Client: The target is TolA from Spongiibacteraceae: MVKPKPEVKPKPAPKPKPKPKGPTAEELRQKKAAEKAAEEAKQRALQEQIRKQQQEELAAALASEDAALEEAELVSSYEQLIAQLVTNNWSRPPSARNGMSVTVAIRTLPTGEIISASVVKGSGNEAFDQSALRAVKGLGEIAELGELAQQNRAAYERKFRHFQFKFEPTDLRR

The starting nanobody is: EVQLVESGGGVVQPGGSLRLSCVASRITYDLPLMAWYRQTPGNQRDWLATITLRGVATYADSVKGRFTVSRDNAKNTVYLQMNSLRPEDTALYYCRDLINNYWGQGTLVTVSS

Modelled complex:
């Protein structure tokens, strides 16, 4: 018998599977609204990050300016002190006149010891310049720089390990 | 924390004298380089005088000869003796630890007739 005996029941036609539906019109609107809200939130977050960075940069610039002013006041106070110490140790040469000035480069140790001094800008009068060098070297030390190094080593290292000092005596009429 | 307190301010007539004090409390070290400043409304603080631990003093030209800074290290105190006061000396007066950058709150000096 070539005719098959169909013992196998025909499979029922498979029910059409529900197609995966694409999003509904409402689901598309909600997805677009969520994407727009997410993009707006990213933009707001970026703007806030930029604003915060700008505030931090301004605050850092103001703090740096304040620190620089404070350090300049400290330096000026020590320069005035050093000028007084040098003047008190100065043997005035006969050729000294008001308006003469000499700038001296000074190197120190954290103890306040002066290890070198040299003229970097002369007055045009060698006797005056040499008298200023002798007054600086003759101090041997500036004890107040040693105190600074003990209490604020960083300020000492930045400003007084190696510095220039202008000697300009102004009260030569007595 | 170090605390600087000024005192001795008040009202005086021109030509009068005042002595200001600056006392440090809670300090664990000798008073270092100390300074006096003053401030009028709308202006920056003006430096007046500086004194070292060893007592070496320097002065602004505007007060040299009239003001004298001194210190008593046993009391952690710095003084400003002000003589021959002028109306222009009317200001809030501050002391300062120049090394550690501490300020007092100030004491008011008024010079007026």
């Amino acid at each position: 018998m070539v005719k098959p005996k169909p013992e196998v029941k025909p499979k029922p036609a498979p029910k059409p599977k529900p197609k995966p539906k694409g999003p509904t019109a409402e689901e598309l609107r909600q997805k677009k609204a969520a994407e727009k809200a997410a993009e707006e939130a990213k933009q707001r977050a970026l703007q806030e990050q930029i604003r915060k960075q700008q505030q931090e940069e301004l605050a850092a610039a103001l703090a740096s300016e304040d620190a620089a002013l404070e350090e300049a006041e400290l330096v000026s106070s020590y320069e005035q002190l050093i000028a007084q110490l040098v003047t008190n140790n100065w043997s005035r040469p006969p050729s000294a006149r008001n308006g003469m000035s000499v700038t001296v480069a000074i190197r120190t140790l954290p103890t306040g010891e002066i290890i070198s001094a040299s003229v970097v800008k002369g007055s045009g009068n060698e006797a005056f310049d040499q008298s200023a060098l002798r007054a600086v070297k003759g101090l041997g030390e500036i004890a107040e720089l040693g105190e600074l190094a003990q209490q604020n080593r960083a300020a000492y290292e930045r400003k007084f390990r190696h510095f220039q000092f202008k000697f300009e005596p102004t009260d030569l009429r007595r | 924390e170090v605390q600087l307190v000024e005192s001795g301010g008040g009202v005086v007539q021109p030509g009068g004298s005042l002595r200001l004090s600056c006392v440090a409390s809670r300090i664990t070290y000798d008073l270092p380089l100390m300074a006096w400043y003053r401030q009028t409304p709308g202006n920056q603080r003006d430096w007046l005088a500086t004194i070292t631990l060893r007592g070496v003093a320097t002065y602004a030209d505007s007060v040299k000869g009239r003001f004298t800074v001194s210190r008593d290290n046993a009391k952690n105190t710095v003084y400003l003796q002000m003589n021959s006061l002028r109306p222009e000396d009317t200001a809030l007066y501050y002391c300062r630890d120049l090394i550690n950058n501490y300020w007092g709150q100030g004491t008011l000096v008024t010079v007026s007739s």

How does it sit?

Consultant: Structures and outcomes here all come from computer prediction, with nothing measured in a lab. Numbering is sequential along each chain, not an antibody scheme. The binder lies against a mostly helical patch. Its CDR1 residue L33 rests on target Y78, while CDR2 covers target L81, Q84, E144 and E147. In CDR3, R96 forms a salt bridge with target E73, and N101 hydrogen-bonds to target E70.

Client: Binder I99 touches target L148 and Q151. Does I to V at position 99 gain or lose affinity?

Consultant: Neither; predicted affinity is about unchanged. The mutant's placement is uncertain, so contacts offer no explanation. The starting design remains the template, our best so far.

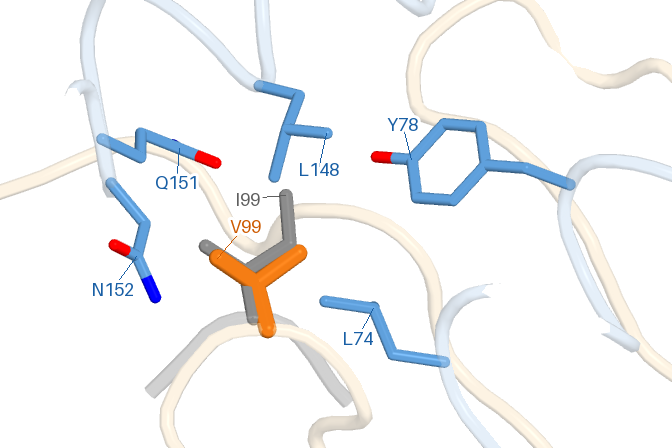
I to V at position 99, with the old side chain gray, the new orange, and target residues including L148 and Q151 blue. Throughout, dashed lines are the polar contacts of just the one model drawn; some don't hold up in repeat predictions, and the text doesn't count them.

Client: Could R to F at position 96 with I to R at position 99 cost some grip? The originals meet target E73, and L148 and Q151, respectively.

Consultant: Yes, the modelled grip loosens, and no reliable pose emerges. Losing the salt bridge or putting charge beside a leucine could be responsible.

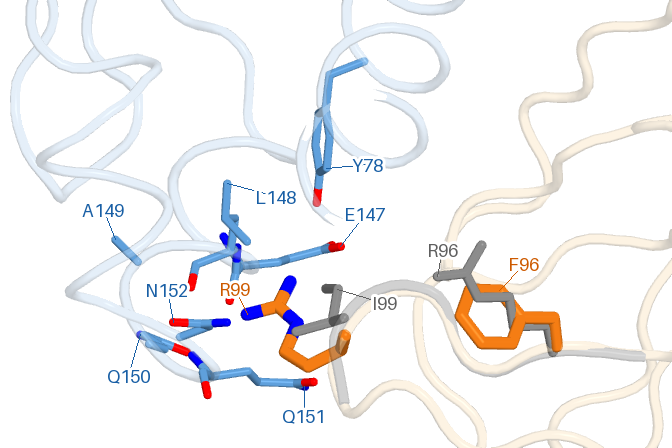
R to F at position 96 and I to R at position 99, overlaid on the template's pose near target Y78, L148 and Q151.

Client: Binder P32 only grazes target Q151. Would P to I at position 32 hurt how it sticks?

Consultant: No, it is predicted to help greatly, and this becomes the template. I32 packs against target E147 and Q151, and binder D30 gains a backbone hydrogen bond to Q151. Isoleucine probably fills the space better, and removing proline may free the loop to settle.

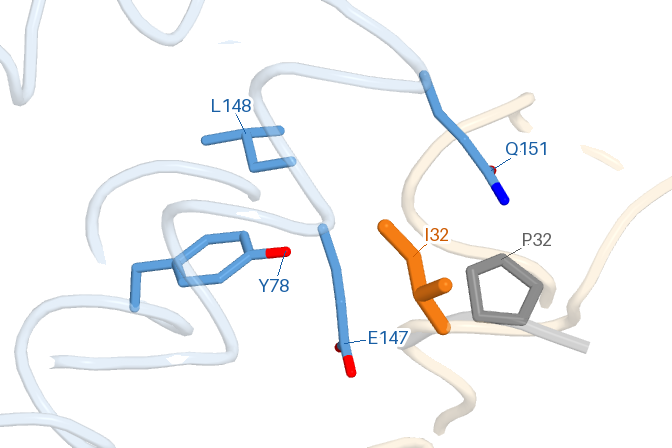
P to I at position 32, with target E147 and Q151.

Client: Binder T58 now lies against target Q80. Can you tell me whether T to L at position 58 damages the interface?

Consultant: No, binding is expected to benefit, so the substitution is carried forward. L58 keeps Q80 and reaches target L81, plausibly burying more hydrophobic surface.

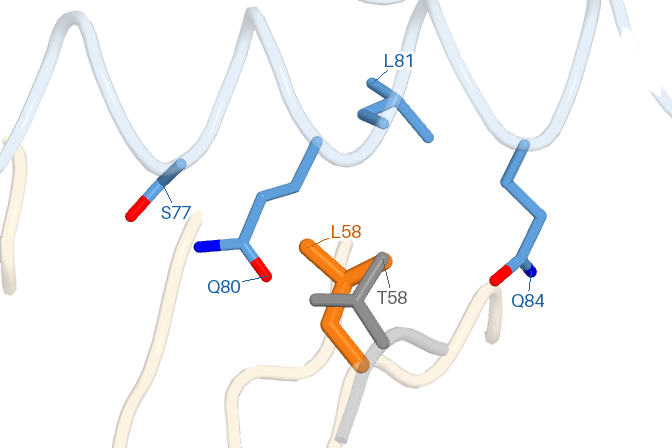
T to L at position 58, with target Q80 and L81.

Client: Binder A57 just brushes target Q84. Tell me whether A to N at position 57 gains or loses affinity.

Consultant: Neither, by prediction, and the template stays. N57 also only brushes Q84, so its amide apparently adds little.

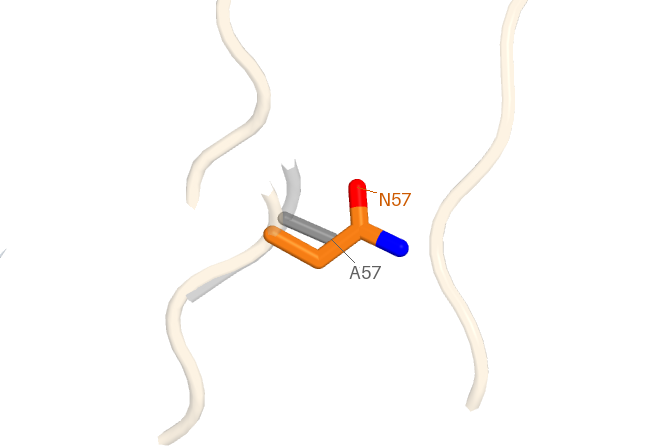
A to N at position 57, with no target residue near enough to draw.

Client: Binder L33 rests on target Y78. Could L to R at position 33 weaken the grip?

Consultant: Yes, the predicted grip loosens sharply. There is no dependable pose, but a long, charged side chain probably spoils the hydrophobic fit against that ring.

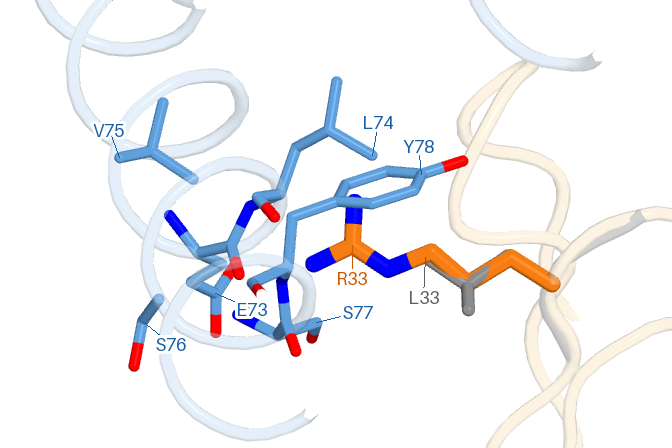
L to R at position 33, overlaid on the template's pose near target L74 and Y78.

Client: Binder I32 contacts target E147 and Q151, and I99 now contacts target Y78. Would I to P at position 32 with I to V at position 99 hurt?

Consultant: Yes, it's predicted to hurt badly. P32 keeps only Q151, while V99 meets target L148 and Q151 and makes a backbone hydrogen bond to N152. Given the earlier single substitutions, proline is the likelier cause.

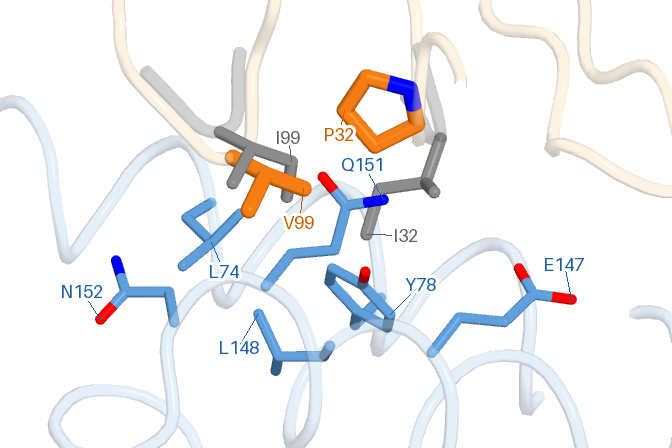
I to P at position 32 and I to V at position 99, with target E147, L148, Q151 and N152.

Client: Binder D30 has that backbone bond to target Q151. Does D to Y at position 30 damage the interface?

Consultant: Yes, computed binding suffers heavily. The mutant cannot be placed with confidence; perhaps the bulky ring disturbs the loop's shape.

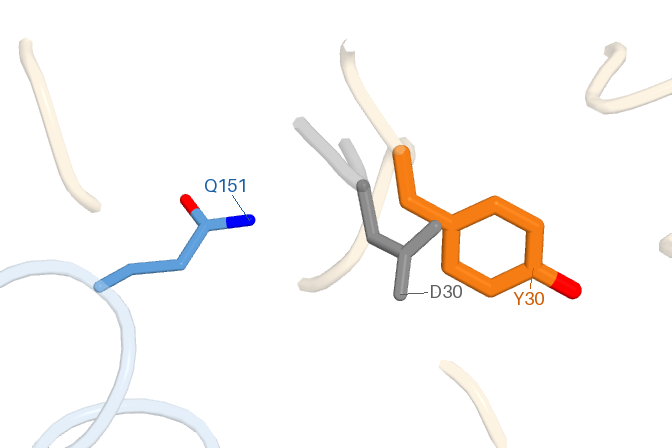
D to Y at position 30, with target Q151.

Client: Binder Y29 leans on target Q151. Does Y to H at position 29 gain or lose affinity?

Consultant: It loses predicted affinity. H29 finds no consistent contact, and binder D30 loses its backbone bond, suggesting that the smaller, more polar ring supports CDR1 less well.

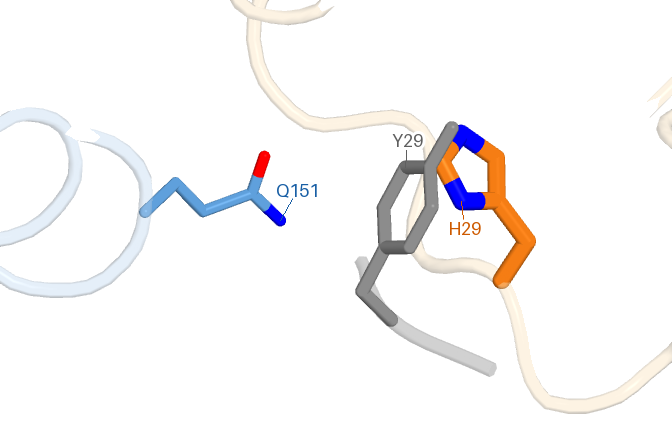
Y to H at position 29, with target Q151.

Client: Binder L53 touches target E147, and L58 touches target Q80 and L81. Could L to V at position 53 with L to F at position 58 cost grip?

Consultant: Yes, the modelled grip loosens. F58 adds target Q84, but V53 hardly reaches E147, and binder T52 leaves target E144. That lost packing may outweigh new polar contacts elsewhere, though neither substitution can be singled out.

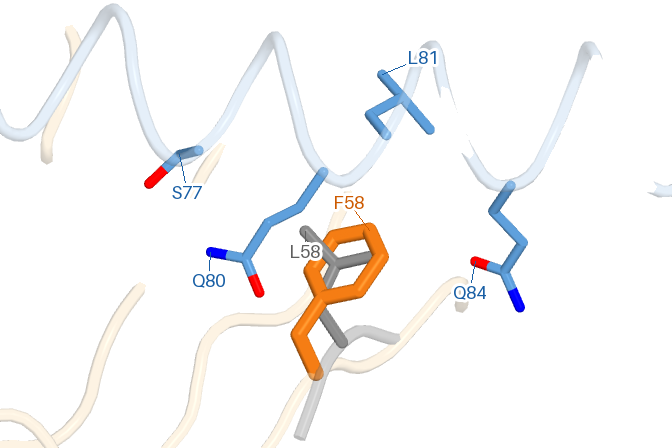
L to F at position 58, with target Q80, L81 and Q84.

Client: Binder Y29 meets target Q151, and L53 meets target E147. Would Y to F at position 29 with L to K at position 53 hurt?

Consultant: No, the prediction is that it helps, and both enter the template. F29 only skims Q151, K53 lies against E147, and target E144 gains a hydrogen bond from binder T52 and a salt bridge from binder R54, which gives up its bridge to E147. Positive charge plausibly suits this acidic patch, but either substitution could be responsible.

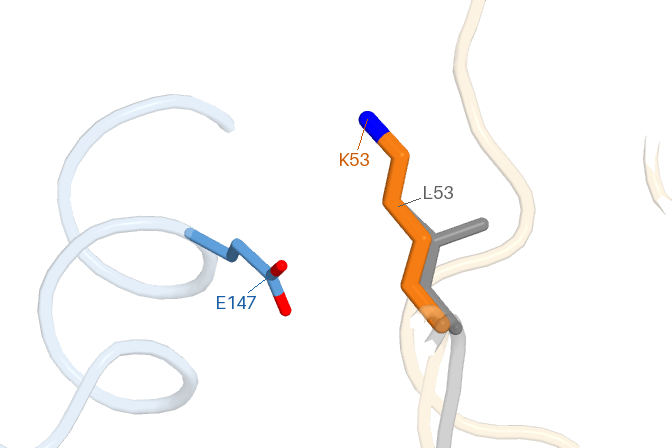
L to K at position 53, with target E147.

Client: Binder V56 sits on target L81 and L85. Does V to L at position 56 damage the interface?

Consultant: No, binding is expected to hold, and the template keeps valine. L56 retains only L85. Binder T52 loses its hydrogen bond while binder Y37 gains one to target E73, so the changes may cancel.

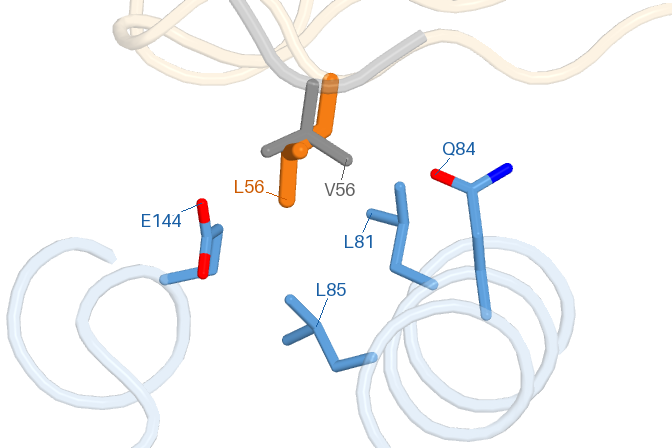
V to L at position 56, with target L81 and L85.

Client: Binder I99 touches target Y78. Does I to M at position 99 gain or lose affinity?

Consultant: Neither; computed affinity is similar, so isoleucine stays. M99 adds target L74, L148 and Q151, but binder D30 loses its backbone bond, possibly offsetting the extra packing.

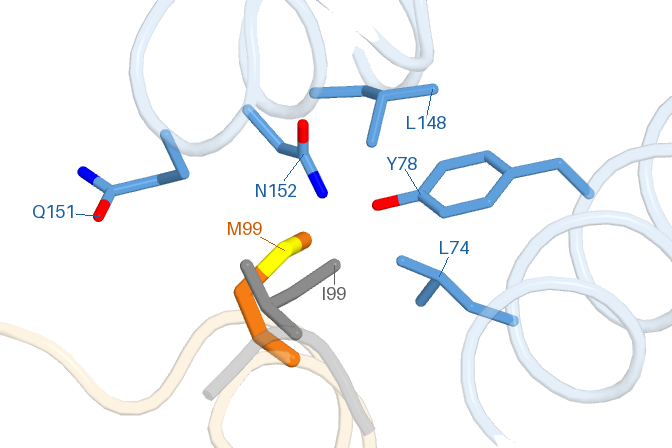
I to M at position 99, with target L74, Y78, L148 and Q151.

Client: Binder L58 now spans target Q80, L81 and Q84. Could L to Q at position 58 cost grip?

Consultant: Yes, the predicted grip loosens. The binder adopts a different pose, with Q58 touching target L74 and hydrogen-bonding to N152. A polar amide probably serves the original site less well than leucine.

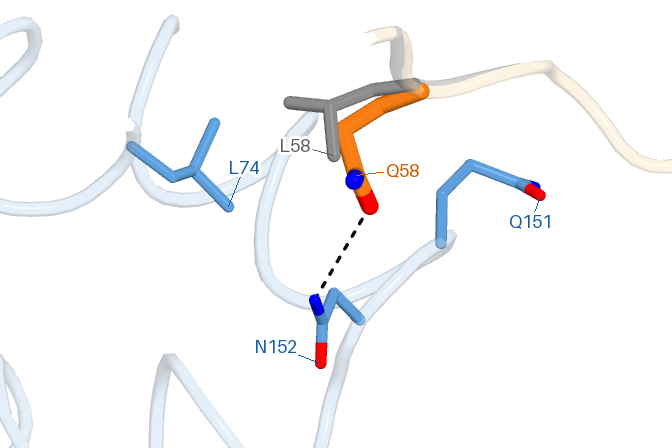
L to Q at position 58, with the template overlaid on the mutant's pose near target L74 and N152.

Client: Binder D30 and A57 make backbone hydrogen bonds to target Q151 and Q84, respectively. Would D to S at position 30 with A to Y at position 57 hurt?

Consultant: Yes, it's predicted to hurt. S30 keeps its bond, whereas Y57 scarcely reaches Q84. Tyrosine's bulk may shift the backbone, though serine could also contribute.

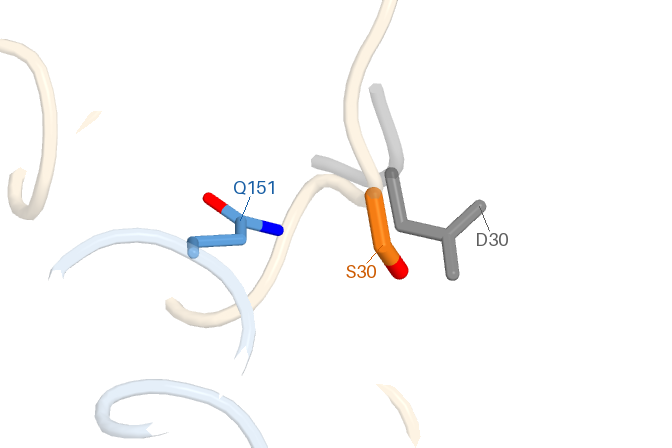
D to S at position 30, with target Q151.

Client: Binder A57 bonds to target Q84, and I99 rests on target Y78. Does A to N at position 57 with I to Q at position 99 damage the interface?

Consultant: Yes, modelled binding suffers, although N57 keeps the backbone bond and Q99 hydrogen-bonds to Y78. Since N57 alone was neutral on an earlier template, lost hydrophobic packing at 99 is the likelier reason.

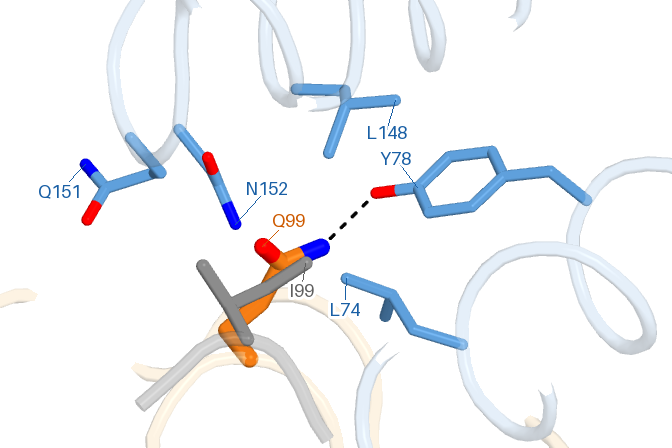
I to Q at position 99, with target Y78 and L148.

Client: Binder T52 touches target L81 and hydrogen-bonds to target E144. Does T to E at position 52 gain or lose affinity?

Consultant: It loses a great deal of predicted affinity. E52 still touches both, but the hydrogen bond goes, and its negative charge sits near target E144 and E147, which probably repel it.

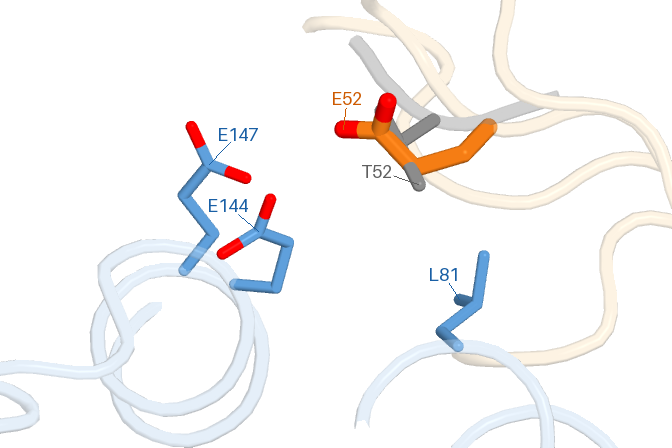
T to E at position 52, with target L81, E144 and E147.

Client: Which design comes out best?

Consultant: The one with Y to F at position 29, P to I at position 32, L to K at position 53 and T to L at position 58. Its interface is confidently modelled, and it is predicted to bind far better than the start: EVQLVESGGGVVQPGGSLRLSCVASRITFDLILMAWYRQTPGNQRDWLATITKRGVALYADSVKGRFTVSRDNAKNTVYLQMNSLRPEDTALYYCRDLINNYWGQGTLVTVSS

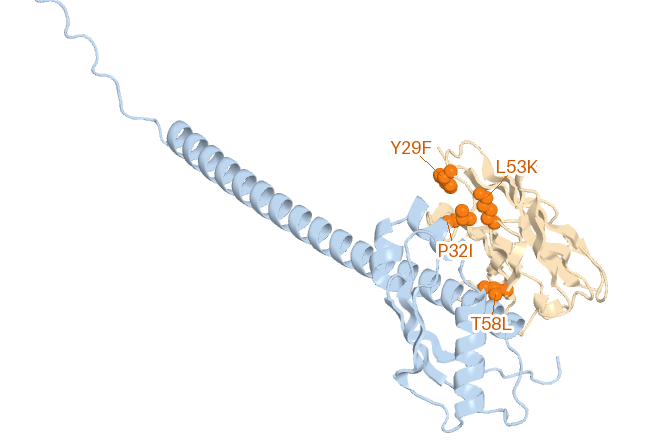
The final complex, with the target pale blue, the binder pale orange, and side chains that differ from the start as orange spheres.

Client: What does this target want from a binder?

Consultant: The predictions favor hydrophobic side chains against its helices: binder I32 on target E147 and Q151, L33 on Y78, and L58 on Q80, L81 and Q84. Binder positions 56 and 99 tolerate similar nonpolar residues without benefit. The target's acidic E144 and E147 appear to suit a small, neutral hydrogen-bond donor at binder position 52 and positive residues at 53 and 54. Binder R96 and N101 supply polar partners for target E73 and E70, while D30 and A57 make backbone bonds to target Q151 and Q84.

The predictions argue against proline at 32, arginine at 33, glutamate at 52, tyrosine at 30, histidine at 29, and glutamine at 58 and probably 99. They also suggest that extra contacts bring little when existing ones are given up.